# Design review: a minibinder against a Lysinibacillus LexA family protein

Target, a LexA family protein from Lysinibacillus, or possibly one domain of it: MNTTVKGLGDRKKQIIQFIHDFKQQHTYAPTVREIAIGVHLASTSTVQSHINGLVEKGYIELDKSKTRTIRLTEKALLMTT

Starting design, a 91-residue minibinder: SPELEKAIDSVIKKIMDVLWLLRKFGRDNPEFEKRINSYEKIYIKLMERYNKADKSDIPEMEFILNSFIKLYEYLAEFLKEVLKAAAEAAQ

Predicted structure:
Amino acid sequence: MNTTVKGLGDRKKQIIQFIHDFKQQHTYAPTVREIAIGVHLASTSTVQSHINGLVEKGYIELDKSKTRTIRLTEKALLMTT
Amino acid sequence: SPELEKAIDSVIKKIMDVLWLLRKFGRDNPEFEKRINSYEKIYIKLMERYNKADKSDIPEMEFILNSFIKLYEYLAEFLKEVLKAAAEAAQ
């Protein structure tokens, strides 16, 4: 395992924490691109893949037909500080 | 172009940081809050244009970059005003 690279689970935790922090400062949810910028991932497709996994696991809810609809479930909120 | 996209994302990061600071230090002043909201609307609209853009369309990507740069310049100037007001209130 590369000791300088966090595992994919760590990236999911970073995304959850970023969404939480963003919504504390703003009246709107972040976009996938804003999340990518905030967690230092170059690819929005990589962030989208993480978000899809988080939705499947019950950490995130969203409406794919609209922008800025990402919200954390109670399950995810237990992981935030 | 990957380099244009990197440049745009770099400016967006600066804008996100400035908007955070504007909210932190300007939220108790209704005039500042009104102006912050106006700039956020412009930012959100530019983000929508960027997200929908064909990333291989160089003229469009250059326009989007220049638009984000101009927005950042206005926000940075406004932040100076907000920070000055906050510093004076703390004395």
């Amino acid at each position: 395992m590369n000791t300088t690279v966090k595992g994919l689970g760590d990236r999911k935790k970073q995304i959850i924490q970023f969404i939480h922090d963003f919504k504390q400062q703003h009246t709107y949810a972040p976009t996938v691109r804003e999340i990518a910028i905030g967690v230092h991932l170059a690819s929005t497709s990589t962030v989208q893949s993480h978000i899809n996994g988080l939705v499947e696991k019950g950490y995130i809810e969203l409406d794919k037909s609209k922008t800025r609809t990402i919200r954390l479930t109670e399950k995810a909120l237990l992981m935030t500080t | 172009s990957p380099e244009l996209e990197k440049a745009i994302d770099s400016v967006i990061k600066k804008i996100m940081d400035v908007l955070w600071l504007l909210r932190k230090f300007g939220r108790d002043n209704p005039e500042f809050e009104k102006r912050i909201n106006s700039y956020e609307k412009i930012y959100i609209k530019l983000m929508e244009r960027y997200n929908k853009a064909d990333k291989s369309d160089i003229p469009e990507m250059e326009f989007i970059l220049n638009s984000f740069i101009k927005l950042y310049e206005y926000l940075a100037e406004f932040l100076k005003e907000v920070l000055k007001a906050a510093a004076e209130a703390a004395q």

The target site combines a charged helical pair, Arg33 and Glu34, with nonpolar surface from Ile37 and Phe18, the polar Gln25, and Tyr28 on a loop. The binder meets it with helices 1 and 2. Every structure and every change in binding described here comes from a computed prediction of the interface, not from measurement.

Each mutant is compared with the parent, meaning the best design up to that point. Substitutions are always in the binder.

## Contacts along helices 1 and 2

For Glu5Gln, the predicted consequence is much weaker binding. Binder Glu5 forms a salt bridge with target Arg33, and with glutamine there the binder cannot be placed reliably. The two side chains are similar in size, which points to the lost charge as the cause.

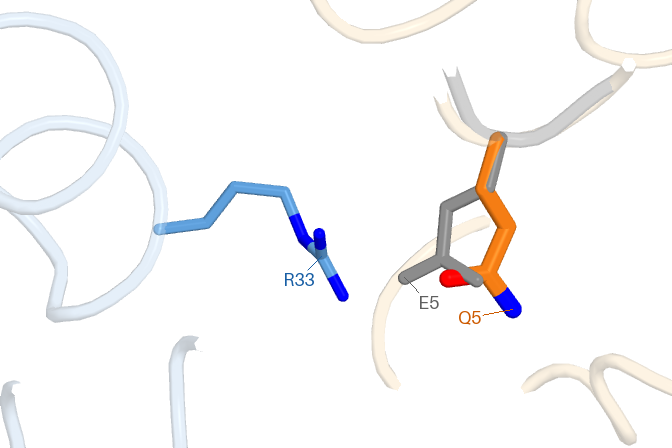
Glu5Gln laid onto the parent's pose beside target Arg33, with the old side chain gray, the new one orange and the target blue. Dashes in these pictures mark polar contacts in a single prediction; a bond that most other predictions lack is treated as absent in the text.

Compared with the parent, the Met16Phe mutant shows a large loss of predicted affinity. The methionine, on helix 1, rests against target Phe18 and Glu34, whereas the mutant has no dependable binding mode. A rigid ring may not fit where a flexible chain does.

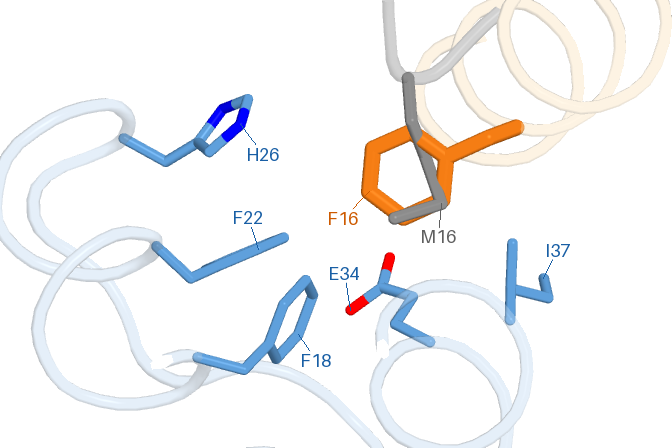
Met16Phe among target Phe18, Phe22, His26, Glu34 and Ile37.

Relative to the parent, Glu40Leu is expected to bind far worse. The glutamate, on helix 2, lies against target Tyr28. Leucine could in principle also cover an aromatic ring, yet the mutant's placement is uncertain, and the contacts do not explain why.

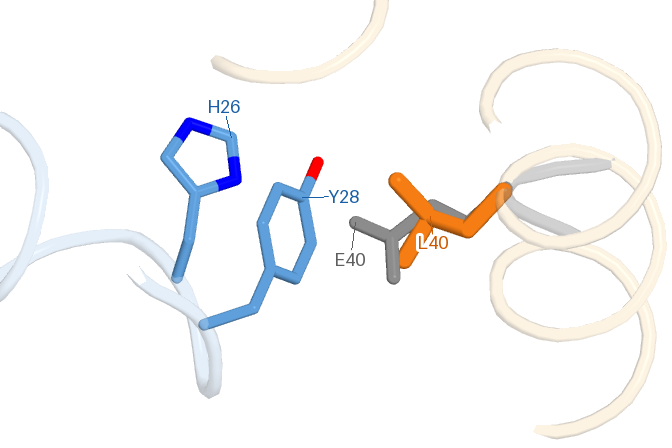
Glu40Leu overlaid on the parent's pose, near target His26 and Tyr28.

With Glu5His, modelled binding worsens sharply. Histidine, mostly uncharged at neutral pH, cannot replace the salt bridge to target Arg33, and no convincing complex emerges. Together with the glutamine result, this suggests that the starting design depends on an acid here.

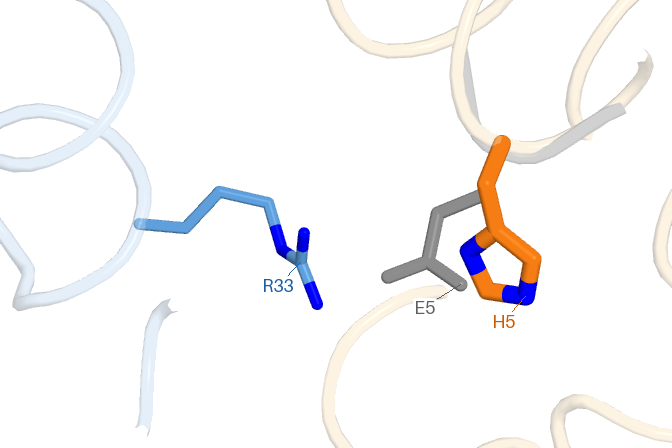
Glu5His overlaid on the parent's pose, beside target Arg33.

The binder carrying Tyr43Met has far lower computed affinity than the parent. The tyrosine, on helix 2, both leans on target Glu34 and hydrogen-bonds to it. Methionine offers neither the ring nor the hydroxyl, and either loss could account for the mutant's poorly defined position.

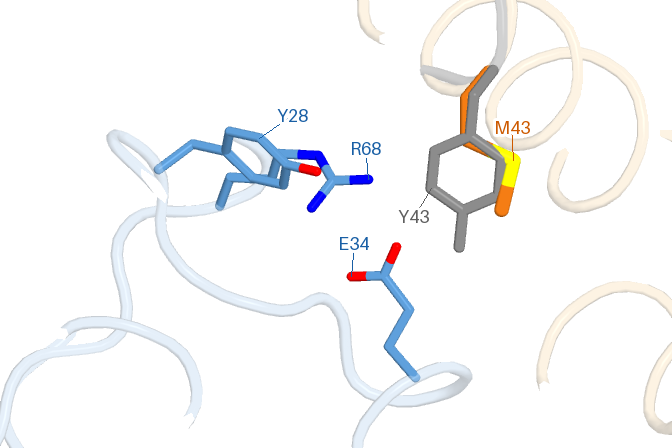
Tyr43Met laid onto the parent's pose, with target Tyr28, Glu34 and Arg68.

## Around target Arg33 and Ile37

Asn51Asp is predicted to bind better than the parent. The asparagine, on helix 2, only grazes target Thr31 and Arg33, while aspartate adds a charge at nearly the same size and forms a salt bridge with Arg33. Binder Glu5 loses its own bridge to that arginine, so position 51 may be the better place for the acid. This mutant becomes the parent.

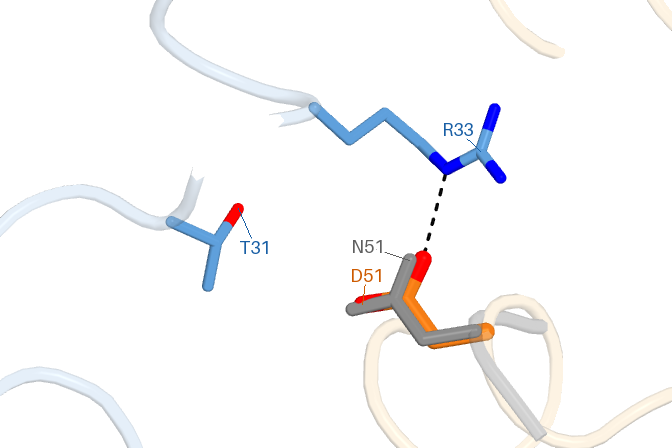
Asn51Asp beside target Thr31 and Arg33.

For Ile12Val, predicted binding holds about level. Valine is a carbon shorter but still reaches from helix 1 to target Ile37, which apparently suffices. The bridge from binder Glu5 to target Arg33 also returns, without a net benefit, and the parent keeps Ile12.

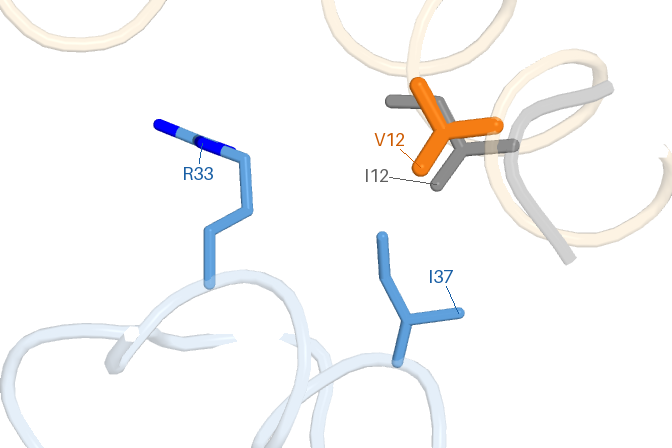
Ile12Val with target Arg33 and Ile37.

Against the parent, the Tyr50Ile mutant shows a gain in modelled affinity. The tyrosine, on helix 2, lies along target Arg33 and hydrogen-bonds to it, whereas isoleucine hardly reaches it. Reduced contact does not explain a gain, though the position may prefer a side chain without a polar tip. Ile50 is carried forward with Asp51.

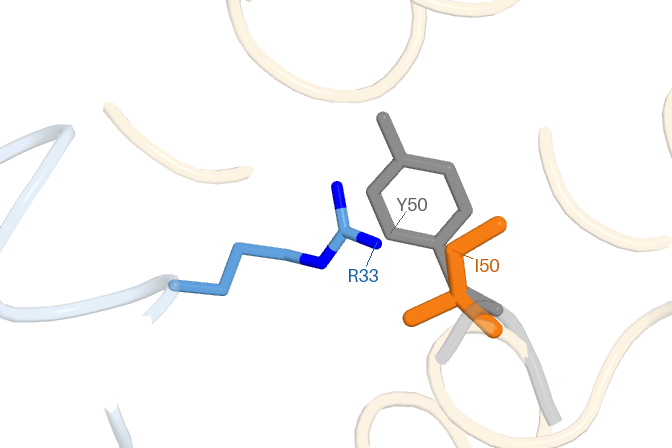
Tyr50Ile next to target Arg33.

Relative to this new parent, Asp51Ile is expected to bind much more weakly. A nonpolar branch replaces the carboxylate paired with target Arg33, and the binder no longer docks with any certainty. Loss of the charge pair is the likely reason.

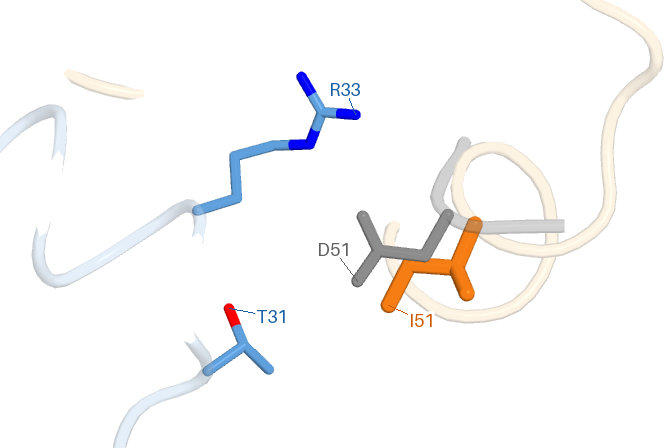
Asp51Ile overlaid on the parent's pose, near target Thr31 and Arg33.

The computed effect of Ile50Gln is a steep fall in binding. Glutamine sits against target Arg33 more fully than isoleucine does, so contact alone is a poor guide here. As with tyrosine, a polar end group may be unwelcome.

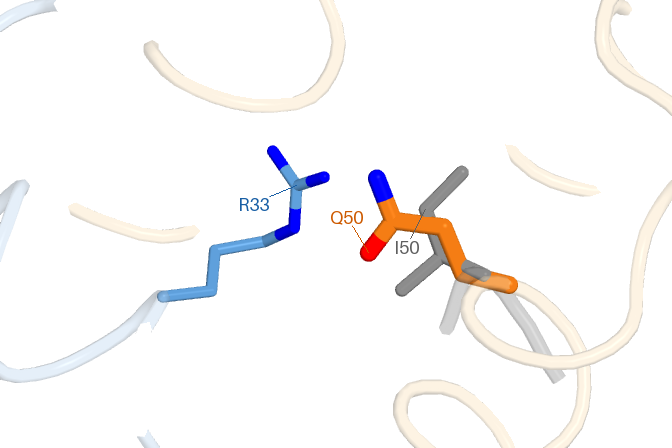
Ile50Gln next to target Arg33.

The Ile12Arg mutant shows a large drop in predicted affinity from the parent. Isoleucine gives target Ile37 a nonpolar partner, while arginine leaves the complex ill defined. A long, positive side chain probably suits neither that hydrophobic surface nor the nearby target Arg33.

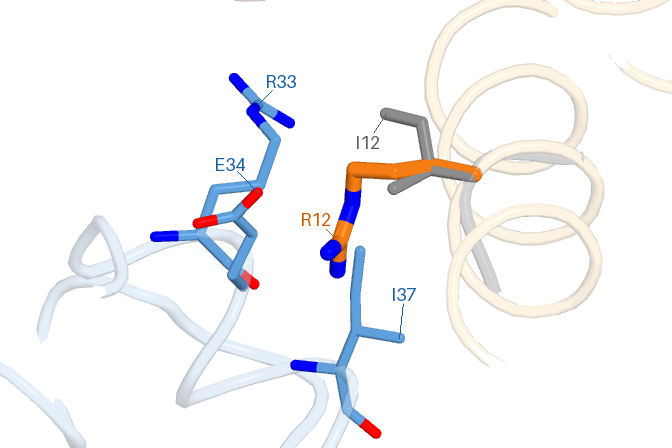
Ile12Arg laid onto the parent's pose, with target Arg33, Glu34 and Ile37.

Met47Glu is predicted to bind far worse than the parent. The methionine, on helix 2, lies across target Arg33 and Glu34. Glutamate instead contacts and hydrogen-bonds to target Thr31 and forms a salt bridge with target Arg68, but it also brings negative charge close to Glu34. Repulsion and lost nonpolar packing plausibly outweigh the new bonds.

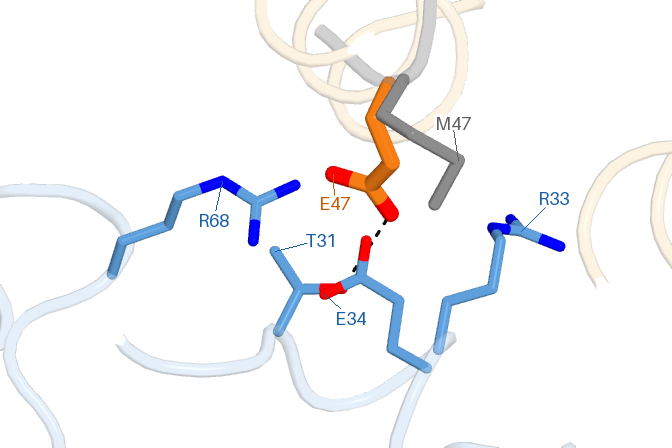
Met47Glu among target Thr31, Arg33, Glu34 and Arg68.

With Asp9Thr, modelled binding improves. The aspartate, on helix 1, pairs with target Arg33 and touches Ile37; threonine keeps only the Ile37 contact, and binder Trp20 gains one with target Asp21. With binder Asp51 already engaging the arginine, this acid may be dispensable, and threonine's methyl group may better suit Ile37. Thr9 joins the parent.

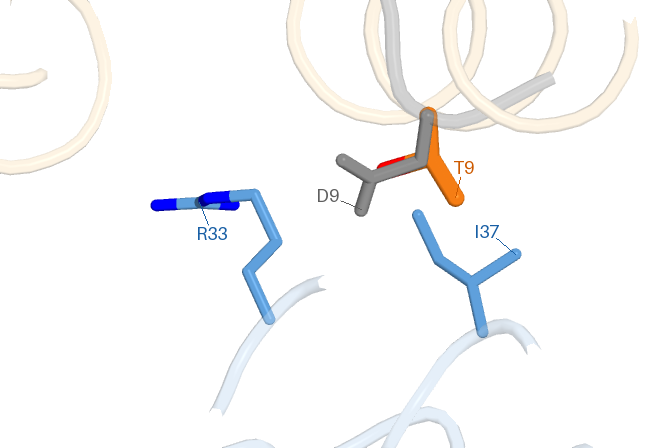
Asp9Thr beside target Arg33 and Ile37.

Compared with that parent, the binder carrying Asp51Asn suffers a large loss of expected affinity. Asparagine still hydrogen-bonds to target Arg33, but the salt bridge is gone. Because shape hardly changes, charge appears to be what matters at position 51.

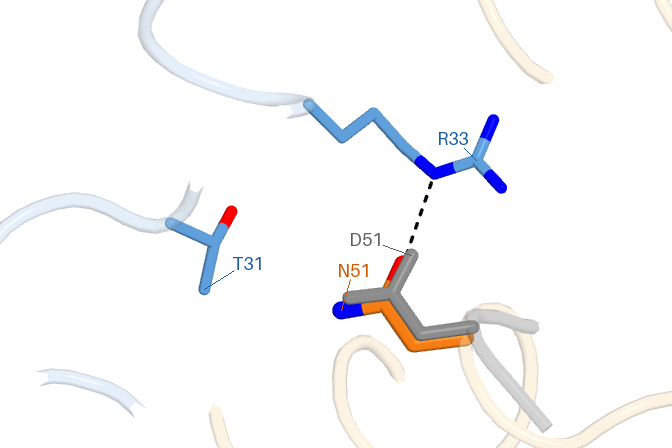
Asp51Asn beside target Thr31 and Arg33.

Ile50Phe is predicted to bind about as well as the parent. In this background isoleucine rests against target Arg33, and phenylalanine does likewise. A ring is therefore tolerated, hinting that tyrosine's drawback is its hydroxyl, although the backgrounds differ. Ile50 stays.

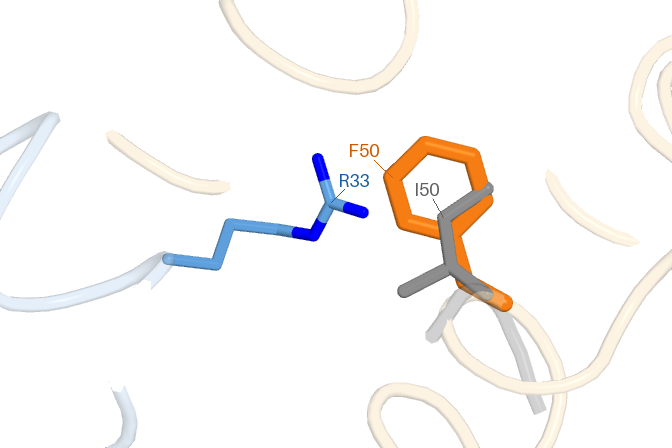
Ile50Phe next to target Arg33.

## The target loop at Tyr28

For Glu40Val, computed binding is essentially unchanged. Valine lies against target Tyr28 as glutamate does, so this parent does not seem to need a charge there. The contrast with leucine could reflect side-chain shape or a less forgiving starting design. The parent retains Glu40.

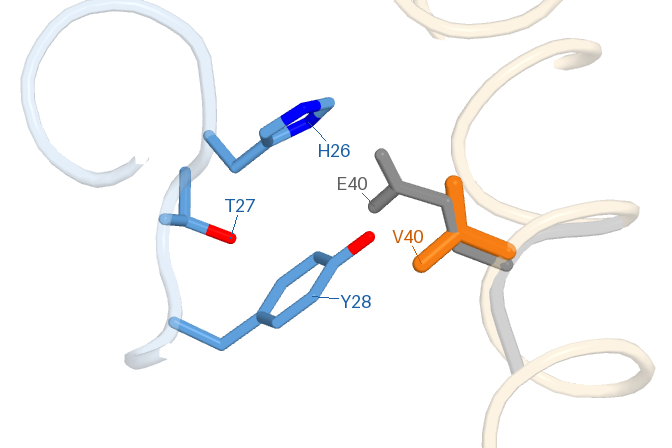
Glu40Val near target His26, Thr27 and Tyr28.

## The interface as a whole

The best design is Asp9Thr+Tyr50Ile+Asn51Asp, which is predicted to bind far better than the starting design.

Its sequence: SPELEKAITSVIKKIMDVLWLLRKFGRDNPEFEKRINSYEKIYIKLMERIDKADKSDIPEMEFILNSFIKLYEYLAEFLKEVLKAAAEAAQ

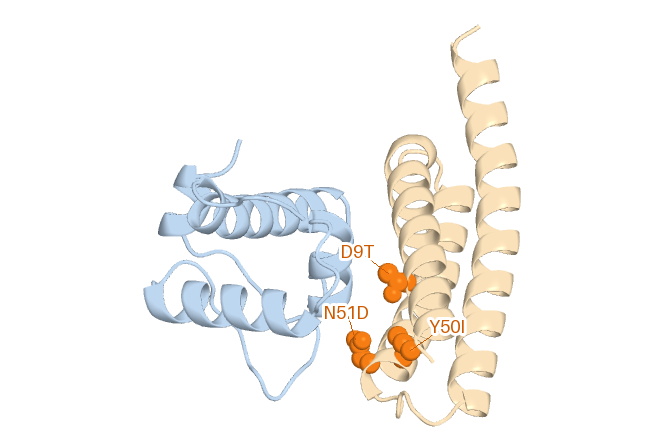
The final complex, with the target pale blue, the binder pale orange and the side chains of Asp9Thr+Tyr50Ile+Asn51Asp as orange spheres.

The predictions favor one well-placed acid facing target Arg33, with nonpolar side chains around it. Binder Asp51 supplies the charge, Met47 covers target Arg33 and Glu34, and position 50 takes isoleucine or phenylalanine. With Asp51 and Ile50 present, threonine is preferred to aspartate at position 9. Binder Glu5 matters in the starting design, but whether it is needed after losing its salt bridge is untested.

On helix 1, the predictions favor isoleucine or valine at position 12 against target Ile37, and methionine at 16 against target Phe18, Glu34 and Ile37. On helix 2, they favor keeping Tyr43, which hydrogen-bonds to target Glu34, while position 40 accepts glutamate or valine in the final background. Binder Lys13 on target Ile37, Trp20 on target Asp21 and Gln25, Arg23 on target Gln25, and Ile44 on target Tyr28 complete the modelled interface, though no mutant probes them.

The choices to avoid, on these predictions, are an uncharged residue at binder position 51, a polar tip at 50, an acid at 47, arginine at 12, phenylalanine at 16, methionine at 43 and, at least in the starting design, leucine at 40.